# Editing a minibinder against a Seleniivibrio molybdate transport regulator

The target is the molybdate transport system regulatory protein from Seleniivibrio, or possibly one domain of it.

Target sequence: MNVLEAKILHYRTSGQIIICELDTFGENATAVLLDSPSELKYIFEGNTVNMLFKETEVIIATGEIGQLSLNNRFPARITAMEKGEIFTSLALDFGTGIESVITTKSVERLGLAVGTEVTALIKANEIAIGRRD

Starting binder sequence: SNASDVREIYKLLKDHFPDQYERLSKVSDAKIDGLLSAALDNKNSPEAEQRRALREGLEHVFEEAPLSPAEQEKVARIVVDLFVAFLND

All structures and outcomes here are computed rather than measured, so real binding may differ.

1. The edit E8L replaces a glutamate in binder helix 1 that rests against target F87 and lies near the like charge of target E99. It is predicted to be neutral, and the starting design remains the incumbent. The leucine touches target F87 and V101, while binder D5 loses its packing against F87. That loss may offset any benefit from removing the charge.

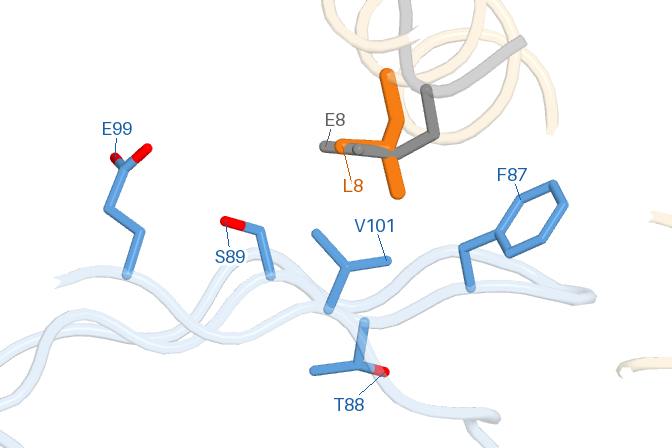
E8L beside target F87, E99 and V101, with the old side chain gray, the new one orange and target residues blue. The close-ups each come from a single predicted structure, whose polar contacts are dashed; the description keeps to bonds found in a majority of the models.

2. In binder helix 5, F83L exchanges a phenylalanine that contacts target F87 for a smaller aliphatic residue. Predicted binding is stronger, and this mutant becomes the incumbent. The leucine keeps the contact, and binder I9 now reaches target F87 too. A less bulky side chain probably lets helices 1 and 5 close more snugly around that ring.

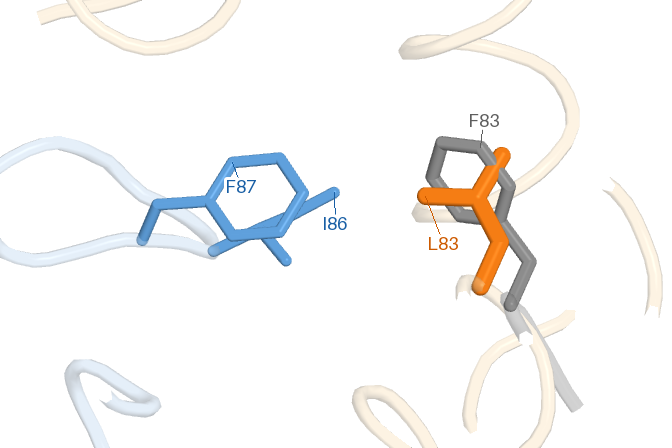
F83L with target I86 and F87.

3. D5Y puts an aromatic ring in helix 1, where the aspartate lies along the target's G84 to F87 segment and hydrogen-bonds to the backbone of its E85, I86 and F87. The result is a large predicted loss. The mutant cannot be placed reliably on the target, so its contacts are unknown. A compact carboxylate can accept hydrogen bonds from consecutive backbone amides, an arrangement tyrosine is unlikely to reproduce.

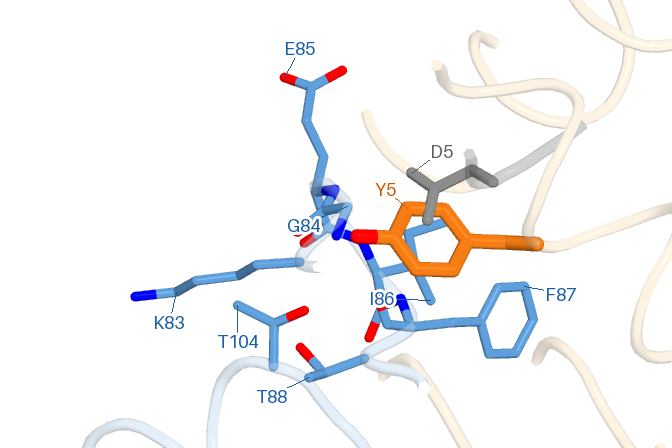
D5Y laid onto the incumbent's pose, with target G84, E85, I86 and F87.

4. This mutant combines N2V, at a loop residue that only grazes target E85, with E8W, at the glutamate that touches target F87 and V101 close to the acidic E82 and E99. The pair is expected to reduce affinity and is not kept. The valine meets target E85, and the tryptophan spreads over target E55, T56, F87 and V101. Binder K11 gains a salt bridge to target E55, but binder F86 loses contact with target I102. The large indole may shift helix 5, although neither edit is tested alone.

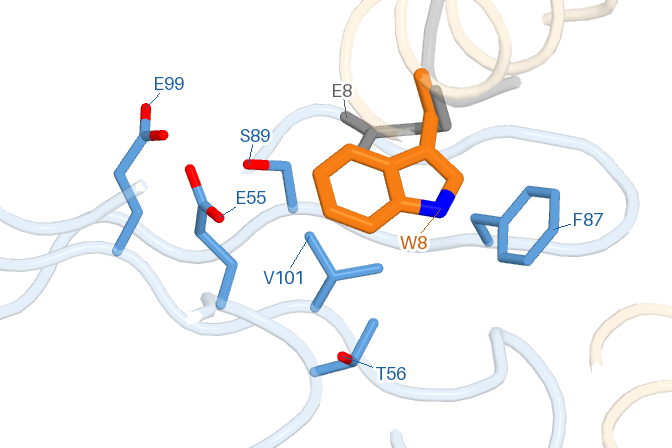
E8W among target E55, T56, F87 and V101.

5. D5Q lengthens and neutralizes the aspartate that bonds to the target backbone, while L40K puts a charge on a helix 3 position that lies against target E85 and I86. Predicted binding is much weaker, and the incumbent stands. No dependable bound arrangement emerges. Disrupted backbone hydrogen bonds would fit the result of D5Y, but losing the leucine's hydrophobic contact could also contribute.

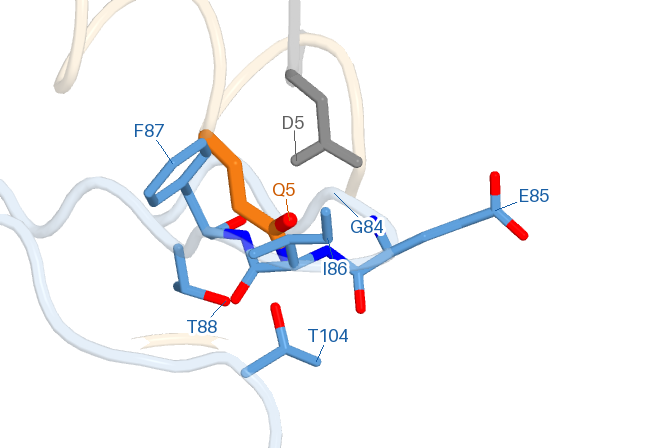
D5Q overlaid on the incumbent's pose, near target E85, I86 and F87.

6. F86Y adds a hydroxyl to the helix 5 ring that sits against target F87, I102 and T103. This edit is predicted to be strongly deleterious. The modelled complex is too uncertain to show new contacts. One plausible reason is that the site offers the hydroxyl neither room nor a hydrogen-bonding partner.

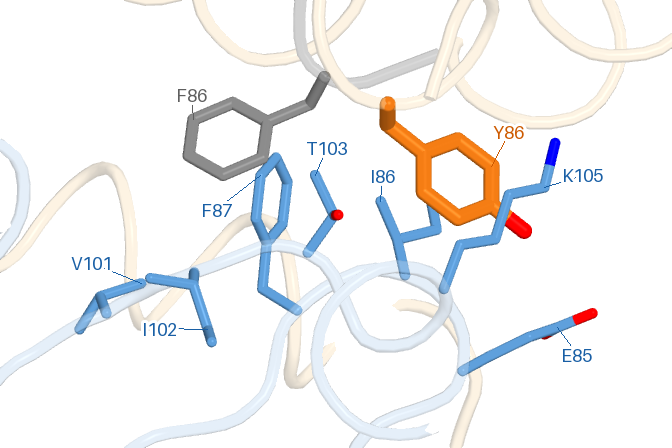
F86Y with target F87, I102 and T103.

7. D15W replaces a helix 1 aspartate that hydrogen-bonds to the backbone of target M1, touches target K54 and sits near the like charge of target E55. The mutant is inferior by the score and is set aside. Tryptophan contacts target M1 and K54 without making the hydrogen bond, and binder H16 parts from K54. Binder N2 gains contact with target G84 and binder K11 pairs with target E55, but these apparently do not make up for a bulky ring at a polar site.

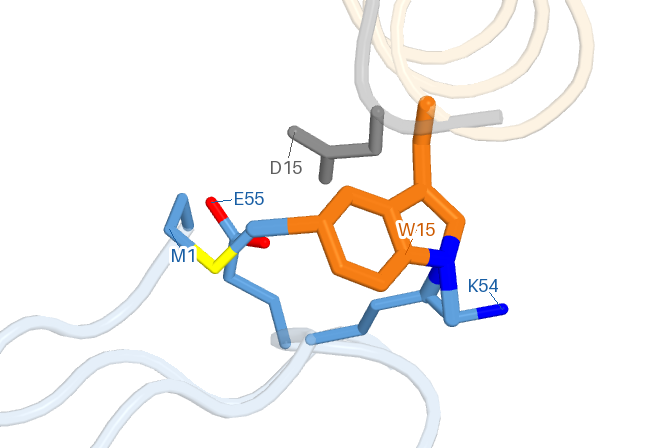
D15W beside target M1, K54 and E55.

8. Two edits in helix 3 come together: L36F enlarges a residue that just brushes target I86 and F87, and L40V shortens one that rests on target E85 and I86. Together they are expected to reduce affinity sharply. The binder has no trustworthy placement on the target. Crowding at binder position 36, lost packing at position 40, or both could be responsible.

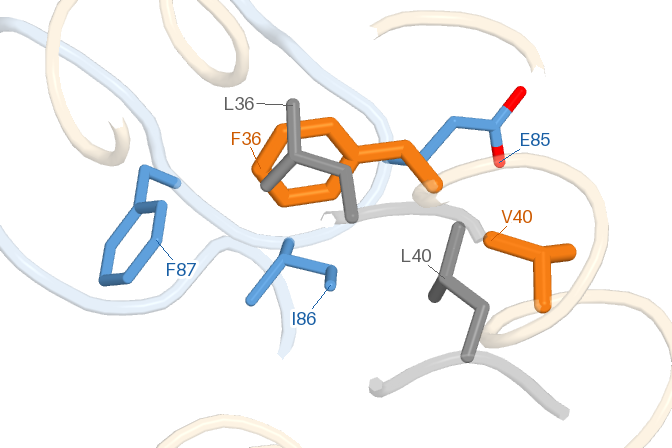
L36F and L40V with target E85, I86 and F87.

9. N2I alters the binder loop residue at the fringe of target E85, and A39R puts a long, charged side chain in helix 3, where alanine scarcely reaches target I86. A large predicted loss follows, leaving the incumbent in place. The binding mode becomes uncertain. The faint original contacts do not explain so large an effect, and it cannot be assigned to either edit.

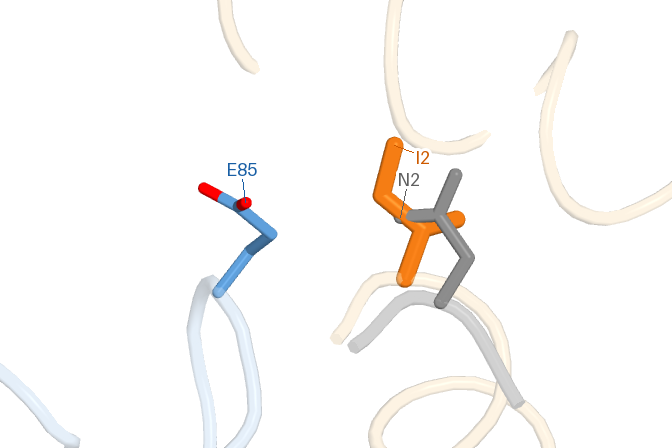
N2I next to target E85.

10. F86V swaps the binder ring that contacts target F87, I102 and T103 for a short, branched side chain. By the score, this mutant is far inferior. No reliable complex is obtained, but valine is probably too short to span the same surface. Taken with F86Y, the result suggests that the site needs both the size and the nonpolar character of phenylalanine.

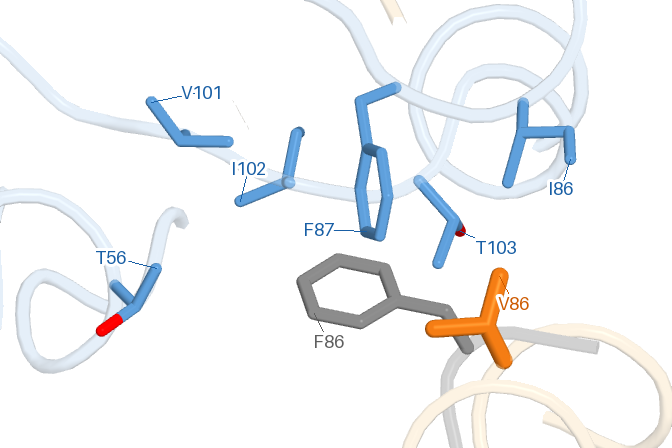
F86V with target F87, V101, I102 and T103.

11. At the binder's N terminus, S1F replaces a serine whose backbone hydrogen-bonds to the backbone of target K83. The edit is predicted to be highly deleterious. The model no longer settles on a bound position. A backbone bond does not require serine in itself, so the contacts leave the cause unclear, though a large ring might disturb how the start of helix 1 meets the target.

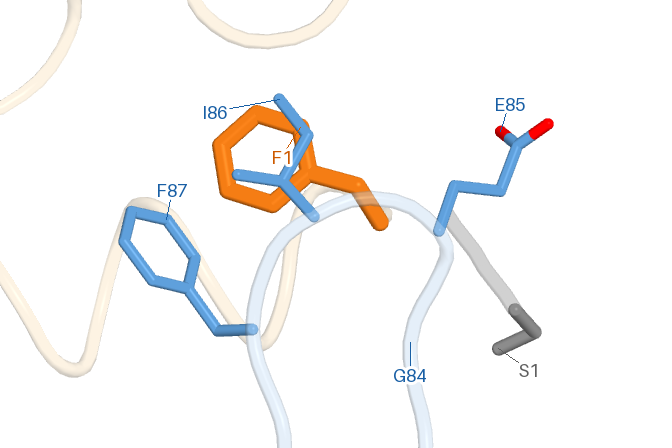
S1F laid onto the incumbent's pose, with target G84, E85, I86 and F87.

12. D15K reverses the charge of the binder aspartate that lies among target M1, K54 and E55. Predicted binding is far weaker, and the edit is dropped. There is no credible complex to inspect. Lysine might seem a good partner for target E55, but it would also bring a long, positive side chain close to target K54, and it may forfeit the hydrogen bond to target M1.

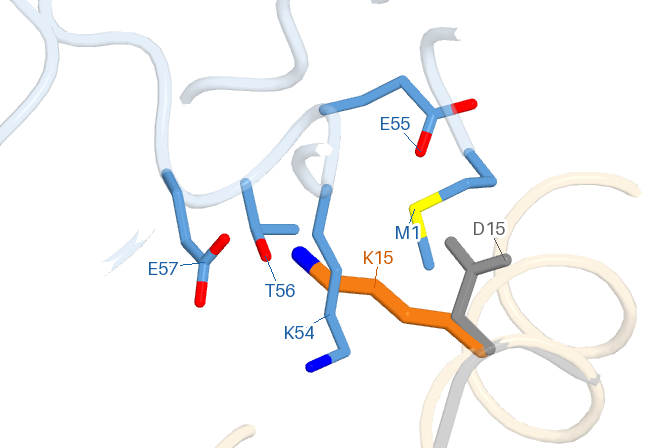
D15K overlaid on the incumbent's pose, near target M1, K54 and E55.

13. E8I places a beta-branched hydrophobic residue where the binder's glutamate touches target F87 and V101 and approaches target E82 and E99. It is expected to enhance affinity greatly, and it joins F83L in the incumbent. The isoleucine fits against target F87, T88, S89 and V101. Binder K11 gains a hydrogen bond to target S89, and binder L12 now meets target T56 and F87. Removing the charge is probably only part of the reason, since leucine and tryptophan do that too. Isoleucine's shape seems to seat the helix better on these strands, although leucine was tried before F83L and tryptophan only alongside N2V.

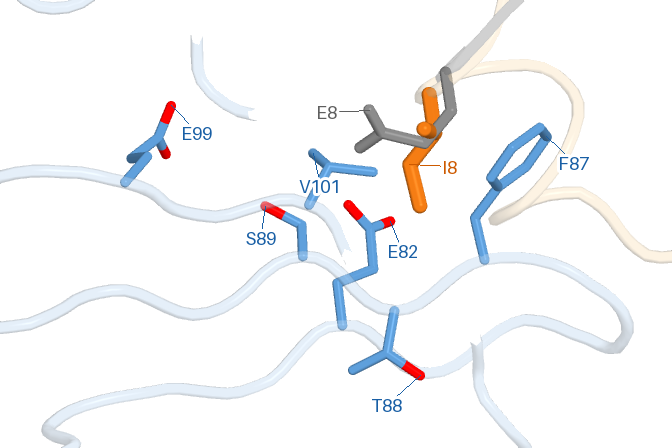
E8I against target F87, T88, S89 and V101.

14. D15S substitutes a small, neutral, polar residue for the aspartate, which bonds to the backbone of target M1 and touches target M1 and K54 near E55. This is a predicted gain, and it is carried forward. Serine keeps the M1 hydrogen bond and adds one to target E55, while binder L12 extends its contacts to target V101. The likely advantage is that a repulsion becomes a hydrogen bond, without the bulk of tryptophan or the positive charge of lysine.

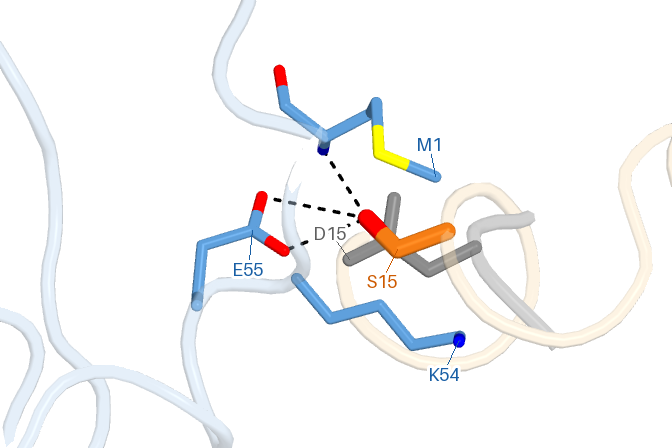
D15S with target M1, K54 and E55.

15. S4K and H16S change opposite ends of helix 1, where the serine hydrogen-bonds to target E82 and the histidine leans on target K54 and T56. The combination is predicted to be deleterious, so the incumbent is unchanged. The new lysine lies along target E82 and K83 but forms neither the old hydrogen bond nor a salt bridge. The new serine hardly reaches target K54. Either the lost bond or the lost packing could account for the result.

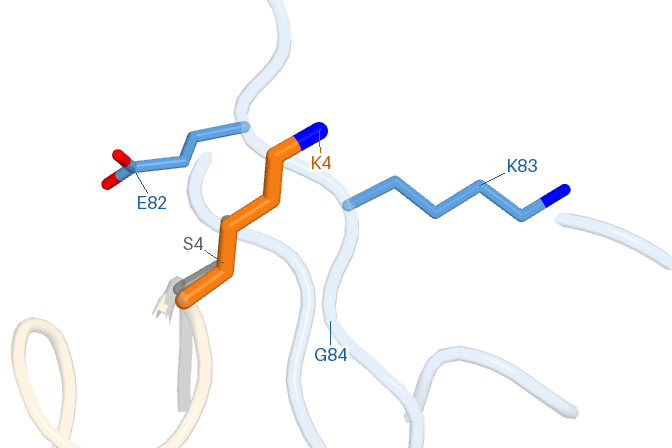
S4K beside target E82, K83 and G84.

16. I9A trims a helix 1 residue that contacts target F87, and L36I moves the branch point of the helix 3 leucine that skims target I86 and F87. The pair is predicted to be beneficial, and the mutant becomes the incumbent. The alanine has no consistent target contact, whereas the isoleucine now packs against target I86. Binder D5 also no longer sits close to the like charge of target E85. The helices may fit the target loop better, but the credit cannot be divided between the edits.

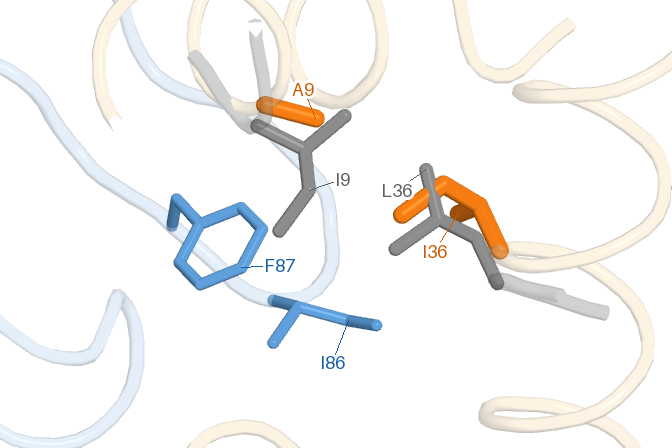
I9A and L36I with target I86 and F87.

The best design overall is mutant 16, which carries E8I, I9A, D15S, L36I and F83L. Its predicted binding is far stronger than that of the starting design, and its interface is modelled with confidence.

Final binder sequence: SNASDVRIAYKLLKSHFPDQYERLSKVSDAKIDGLISAALDNKNSPEAEQRRALREGLEHVFEEAPLSPAEQEKVARIVVDLLVAFLND

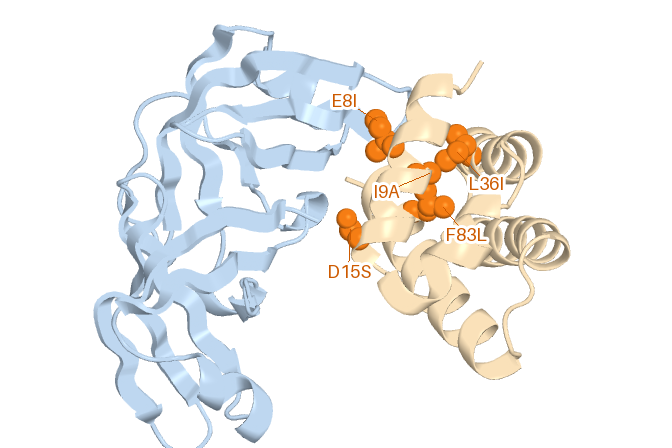
The whole final complex, with the target pale blue, the binder pale orange and the side chains that differ from the start as orange spheres.

The predictions favor a binder that surrounds target I86, F87 and V101 with closely fitted hydrophobic side chains. On the binder, this means isoleucine at position 8, leucine rather than phenylalanine at 83, and phenylalanine at 86, supported by L12 and L40. Alanine at 9 and isoleucine at 36 are favored as a pair.

Around this patch, the predictions favor precise polar contacts, chiefly aspartate at binder position 5 for the backbone of target E85 to F87, and a small, neutral serine at 15 for target M1 and E55. The final model also has binder S4 and R7 engaging target E82, binder K11 engaging target S89 and E99, binder H16 resting on target K54 and T56, and binder D89 bonding to target T103, K105 and S106. Of these supporting residues, only S4 and H16 were edited, and only together.

The predictions argue against replacing binder D5, adding a hydroxyl to binder F86 or shrinking it, and placing a large ring at position 1 or a bulky or positive residue at 15. They also disfavor the paired edits involving binder positions 2, 4, 16, 39 and 40, though the individual effects are unresolved. On this target, a side chain's fit appears to matter more than how many residues it can reach.